Student: What is the target, and where does the binder sit on it?

Tutor: It is an Lrp/AsnC family transcriptional regulator from Chloroflexota, possibly just one domain of it. The site spans a helix, strands and adjoining loops.

Student: Here is the target sequence: MATVALDETDLKIIELLQQDARMTNAAVAAAVGLSAPSVFERIRKLEQRRVIQRYTVTVDPVALGKTLTAFIRITVAYDEKHDPGIEAISRDPDVLELYSVAGEDCFIIKTRVGSADELQAVINRIRAQVTILRSVTMIALSTLKENAPISTAPPNGKAKTKTPTRTRR

And here is the starting minibinder: MSLAEQAKLLLDASIVAIRNRELDGNVKRPLTKKDVEEAQAKLAAAKTEEDVHYEIRQFVKELVPQ

Tutor: Positions up to 66 will mean the binder, and higher ones the target. The binder's first helix runs along the site from target T67 to R127 and R134, while its third helix meets L141. All structures and outcomes here are computational predictions, with no experiment behind them. Each variant is built on the best design so far, the reference, and compared with it.

Student: What happens with L10V, N20Y and R21F?

Tutor: Computed binding goes down. The shorter V10 only grazes L141, which leucine rests against. Y20 trades hydrogen bonds with Q120 and R127 for packing and a bond to N124, while F21 keeps the contact with V136. Changes at 10 or 20 could explain the loss.

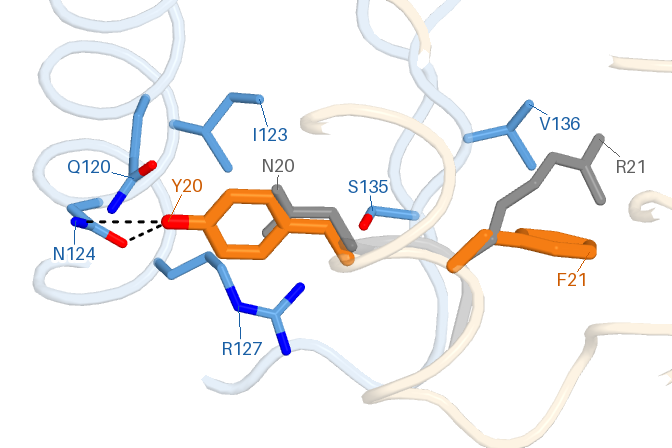
Binder replacements N20Y and R21F beside target Q120, N124, R127 and V136, with old side chains gray, new ones orange and target residues blue. Throughout, dashed lines are the polar contacts of just the one model drawn; a bond that most other predictions lack is treated as absent in the text.

Student: And D24W with I56M?

Tutor: This variant ranks lower. Binder D24 forms a salt bridge with target R127 and a hydrogen bond to the S135 backbone. Tryptophan gives these up to lie against I132 through S135, and N20's backbone bond to R127 goes too. M56 still meets L141, so the lost polar contacts are the likelier cause.

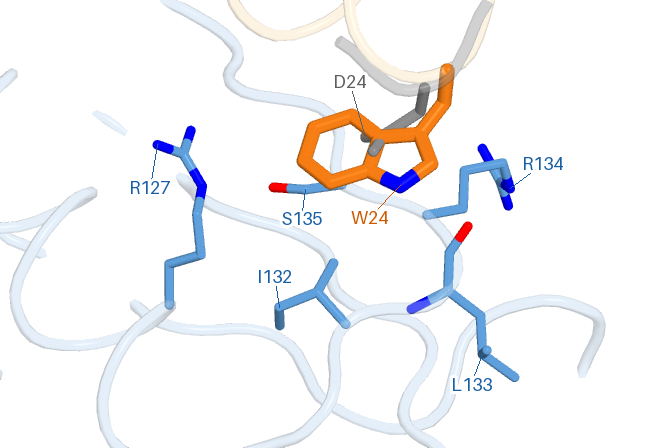
D24W with target R127 and I132 through S135.

Student: What about S14Q, V16L and D24E?

Tutor: Predicted affinity decreases. E24 keeps the salt bridge and adds a bond to S135, L16 touches the same residues as valine, and position 14 stays peripheral. However, L9 loses S115 and N20 loses its backbone bond to R127, so the longer side chains may disturb the helix's seating.

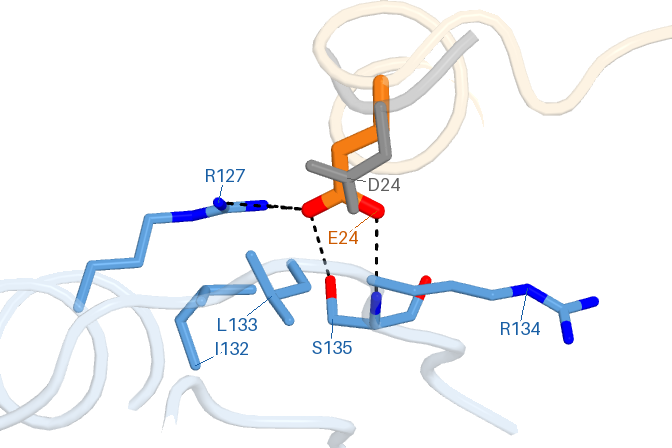
D24E with target R127, R134 and S135.

Student: Suppose we take L9A and D24N.

Tutor: The modelled interface deteriorates sharply. Alanine cannot reach T67 and S115 as L9 does. Neutral N24 keeps the S135 backbone bond but cannot form the salt bridge, and N20's backbone bond to R127 disappears. Contacts thin out at both ends of the helix, and either end could matter more.

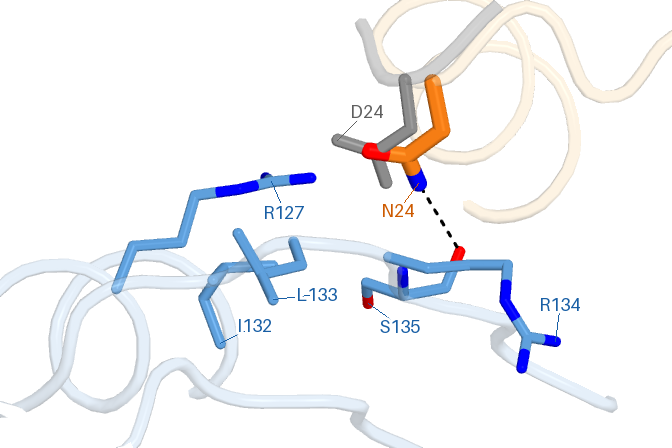
D24N with target R127, R134 and S135.

Student: How do D12S, V16N and L23V fare?

Tutor: They score far below the reference, and the binder has no reliable placement, so new contacts cannot be read. V16 normally sits against A116, L119 and Q120, a largely nonpolar surface that probably suits asparagine poorly. Shortening L23 beside R127, or changing the peripheral D12, may also contribute.

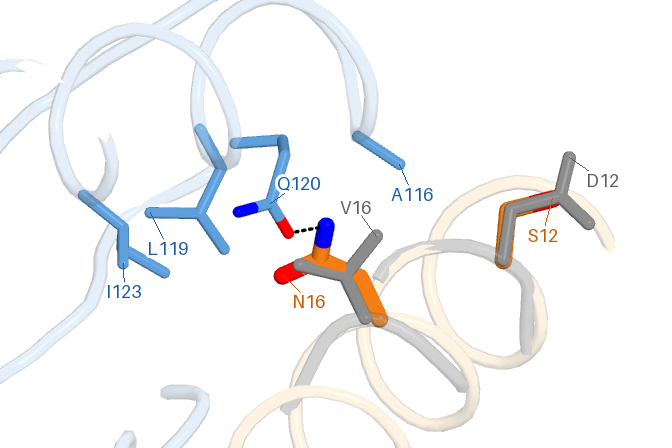
V16N and D12S with target A116, L119, Q120 and I123.

Student: What do A13M, A17M and N20E do?

Tutor: Computed binding goes down. M13 reaches beyond L68 and I139 to V113, A116 and L119, and M17 adds I139. E20 bonds to S135 and T137 in place of Q120 and R127, while L10 gains L68 and L9 loses T67. The extra nonpolar contact does not pay here, perhaps because it displaces existing interactions.

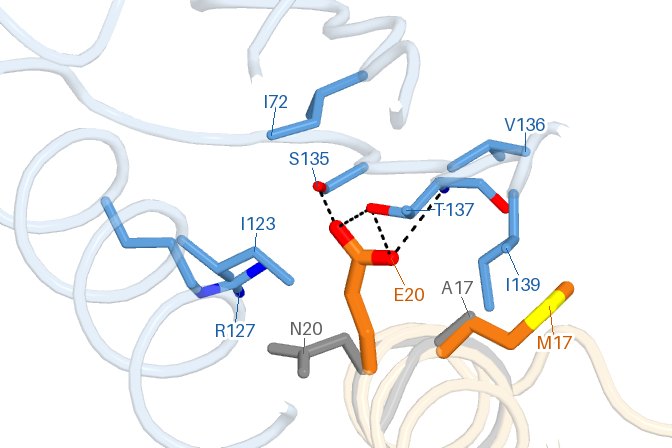
N20E and A17M with target R127, S135, T137 and I139.

Student: And A17N, R21Q and N26D?

Tutor: Predicted affinity increases, making this the new reference. N17 adds a hydrogen bond to the backbone of T137, a strand residue that alanine only rests on. Q21 keeps the V136 contact without placing a positive charge near target R73. In the binder's loop, D26 turns a glancing contact into a salt bridge with R134. All three are chemically sensible, though their shares cannot be separated.

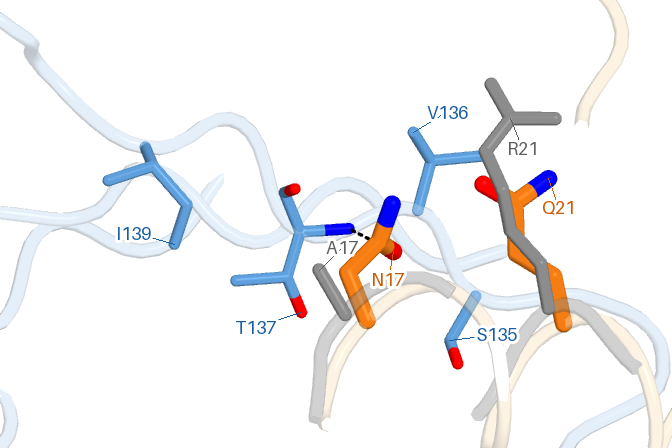
A17N and R21Q with target V136 and T137.

Student: From there, what about M1I with D24E?

Tutor: It ranks lower. I1 loses methionine's contact with T67. E24 retains aspartate's salt bridge and hydrogen bonds and lies closer against S135, so the contacts show no clear fault there. The loss at position 1 may be responsible, although both variants with E24 have fallen behind.

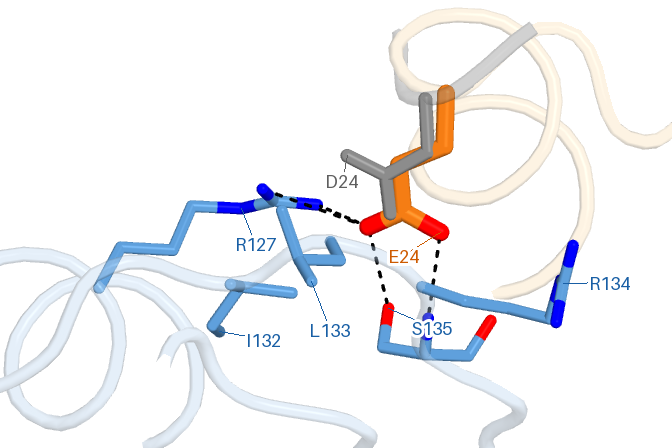
D24E beside target R127, R134 and S135.

Student: What comes of L10Q, Q21R and L23M?

Tutor: Computed binding is essentially unchanged, and the reference stays. Q10 still lies against L141 and adds a bond to its backbone. R21 brings positive charge near R134, D24 loses a bond to S135, and M23 only brushes R127, as leucine does in this reference. Gains and losses may cancel, or each may be small.

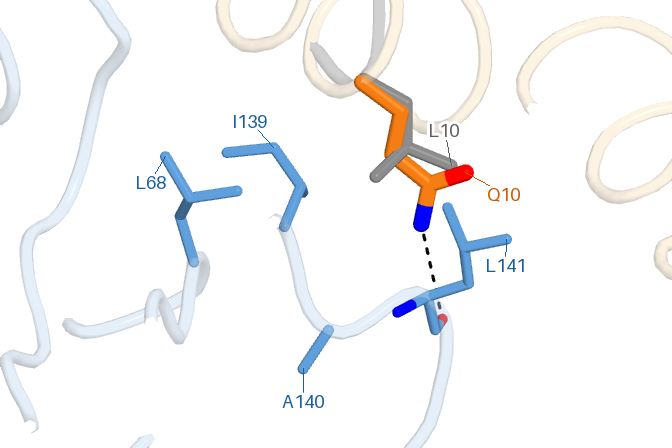
L10Q with target I139, A140 and L141.

Student: How about L10W, V16S and Q66L?

Tutor: Predicted affinity decreases steeply. W10 keeps the L141 contact, and L66 hardly meets the target. S16 bonds to Q120 but abandons valine's snug contact with A116, L119 and Q120. Nearby, N20 loses I123 and a bond to R127, and D24 loses a bond to S135. As with V16N, a polar residue at 16 is the natural suspect.

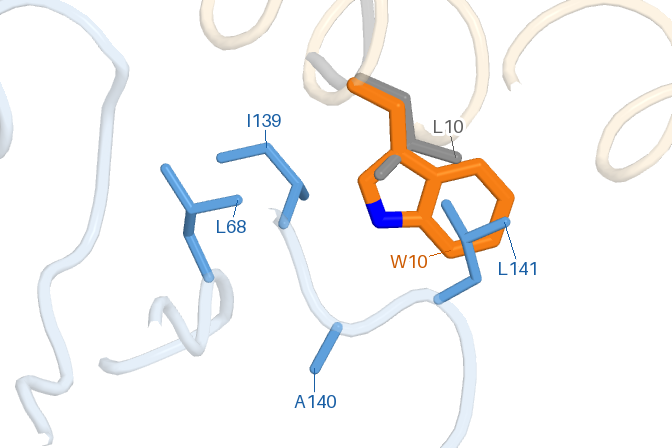
L10W with target L68, I139 and L141.

Student: What about A13V, N20D and H53W?

Tutor: This variant ranks much lower, with no dependable binding arrangement to inspect. Branched valine might crowd L68 and I139, tryptophan might not fit where H53 bonds to the L141 backbone, and aspartate changes the charge beside Q120 and R127. The result cannot tell these possibilities apart.

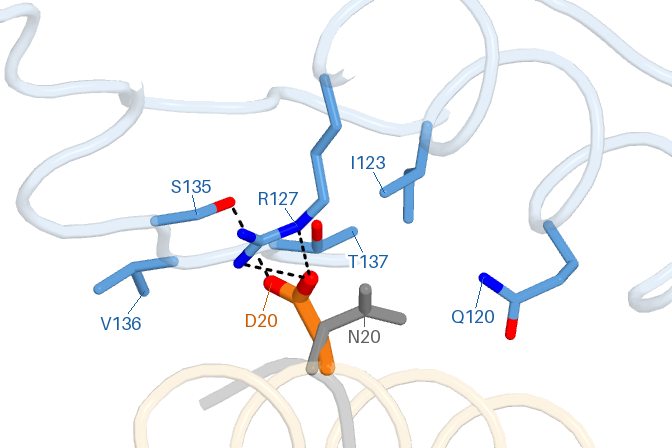
N20D with target Q120, I123, R127 and S135.

Student: And A13Q with H53A?

Tutor: The modelled interface deteriorates. Q13 bonds to the I139 backbone but leaves L68, while A53 loses histidine's hold on L141. The binder shifts: M1 and L9 move from T67 to L141, L9 also leaves L68, and D12 settles against A116. A larger residue at 13, the missing histidine, or both could drive this.

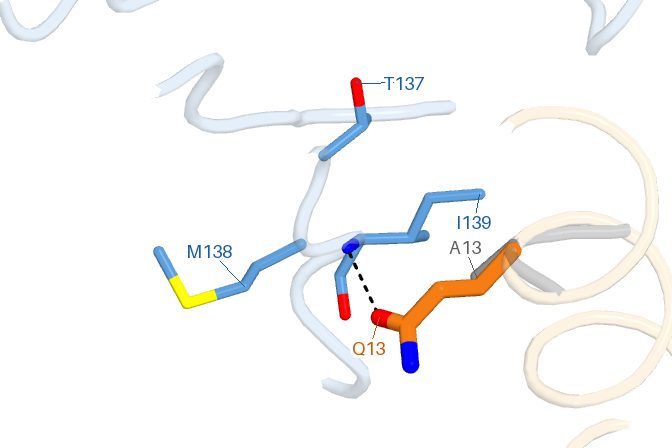
A13Q with target T137, M138 and I139, the old binder overlaid on the new pose.

Student: What follows from L9F, D12E and Q21D?

Tutor: Computed binding goes down a long way, and the binder finds no convincing position. L9 fits against T67, L68 and S115 in the reference, and a rigid ring may be too bulky there. That is only an inference, since positions 12, near A116, and 21, on V136, change as well.

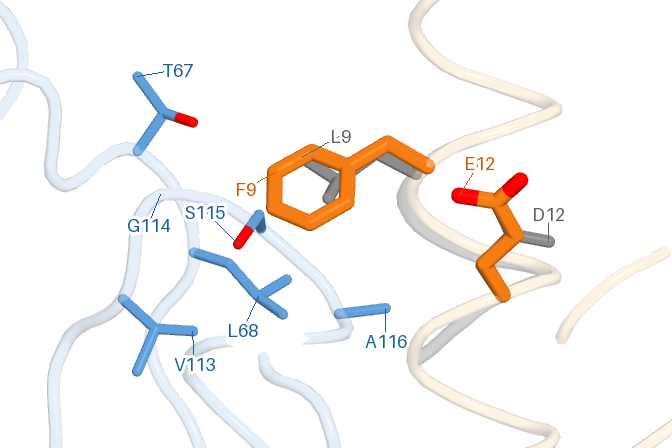
L9F and D12E with target T67, L68, S115 and A116.

Student: What about Q6R with N20D?

Tutor: The modelled interface improves, and both replacements enter the reference. Q6 has no lasting target contact, whereas the longer arginine donates hydrogen bonds to the backbones of T67 and L141. D20 gives up Q120 and I123, but keeps its backbone bond to R127 and gains a salt bridge there. It also bonds to S135, as D24 loses a bond to that residue. So the earlier collapse with N20D probably involves A13V or H53W.

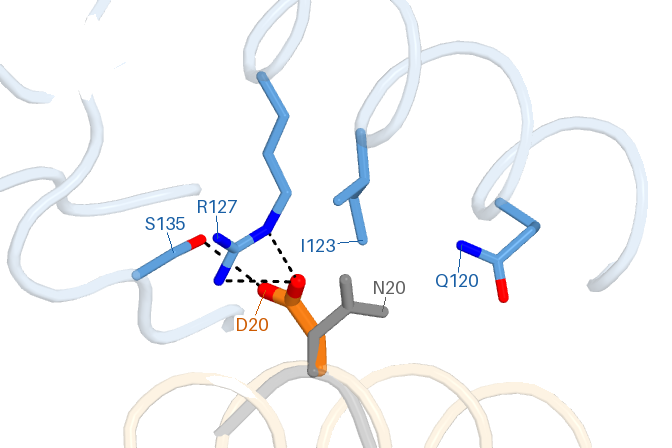
N20D beside target Q120, R127 and S135.

Student: And D20A with D26K?

Tutor: That scores far below the new reference. A20 loses the salt bridge and hydrogen bonds, and merely skims R127 and S135. K26 loses the salt bridge with R134 and only brushes L133. Together they suggest that this arginine-rich end of the site favors acidic partners.

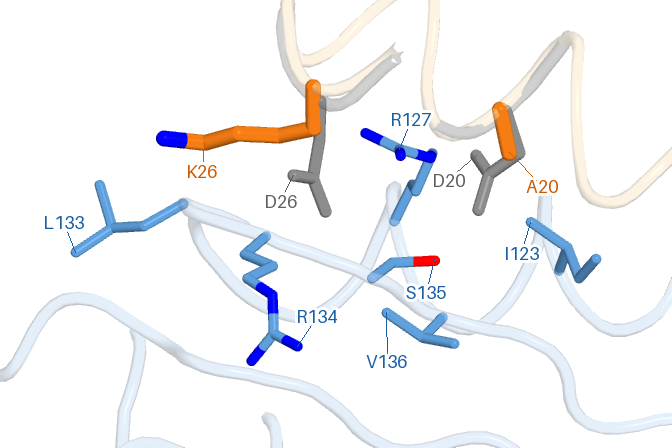
D20A and D26K with target R127, L133, R134 and S135.

Student: How does D20N with H53Q compare?

Tutor: Predicted affinity decreases. N20 recovers Q120 and I123, and D24 regains its bond to S135, but the salt bridge from position 20 is gone. Q53 touches L141 without histidine's bond to its backbone. Either loss could account for the drop.

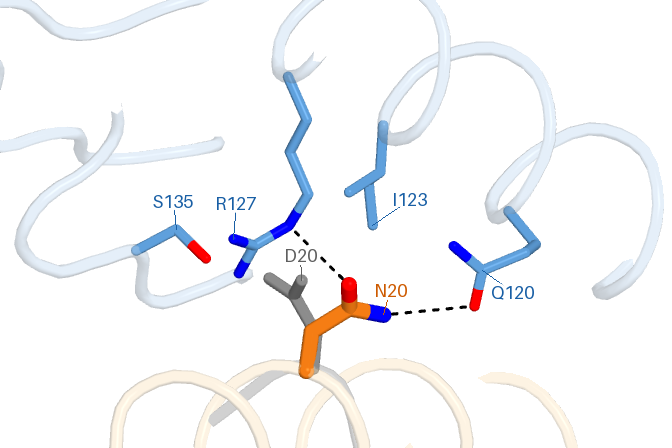
D20N with target Q120, I123, R127 and S135.

Student: What happens with R6K, A13E and R57Y?

Tutor: Computed binding goes down heavily. K6 touches L141 but lacks arginine's backbone bonds, and Y57 loses L141. E13 leaves L68 for M138 and I139, bonding to the latter's backbone. The binder shifts as it does with A13Q, with M1 and L9 sliding from T67 to L141. That recurrence suggests a long polar residue at 13 moves the helix.

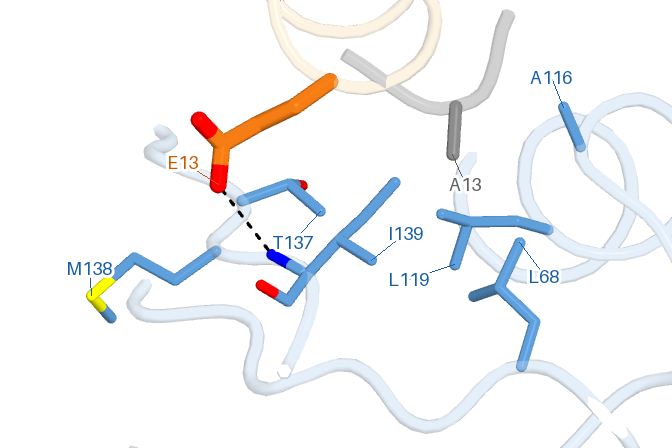
A13E with target L68, M138 and I139.

Student: Which design comes out best overall?

Tutor: The one carrying Q6R, A17N, N20D, R21Q and N26D. It ranks far higher than the start, and its interface is predicted with confidence.

Its sequence is: MSLAERAKLLLDASIVNIRDQELDGDVKRPLTKKDVEEAQAKLAAAKTEEDVHYEIRQFVKELVPQ

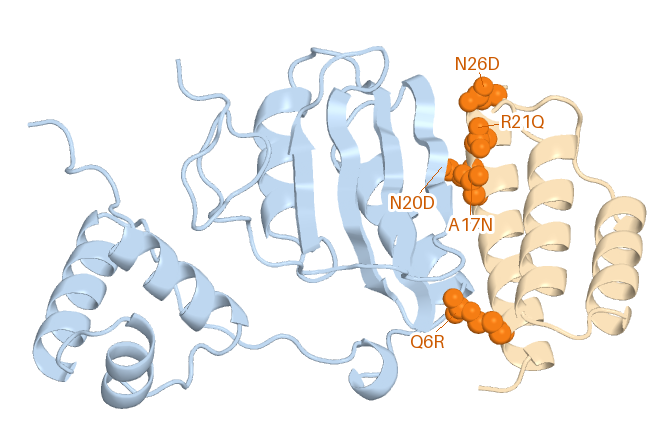
The final complex, with the target pale blue, the binder pale orange and side chains that differ from the start as orange spheres.

Student: So what does this target want from a binder?

Tutor: The replacements come in groups, so single-position preferences remain inferences. The predictions favor aspartates at binder positions 20, 24 and 26, facing target R127 and R134. They also favor hydrogen bonds to the target's backbone: R6 to T67 and L141, N17 to T137, and H53 to L141.

The nonpolar contacts seem to need a close fit: L9 on T67, L68 and S115, a small A13 against L68 and I139, and V16 on A116 and L119. M1 adds contact with T67, while L10, I56 and R57 surround L141. Positions 10, 21 and 23 appear more tolerant.

The predictions argue against removing the acidic residues, enlarging position 13, making position 16 polar, or giving up the size and shape of L9 or the backbone bonds of R6 and H53.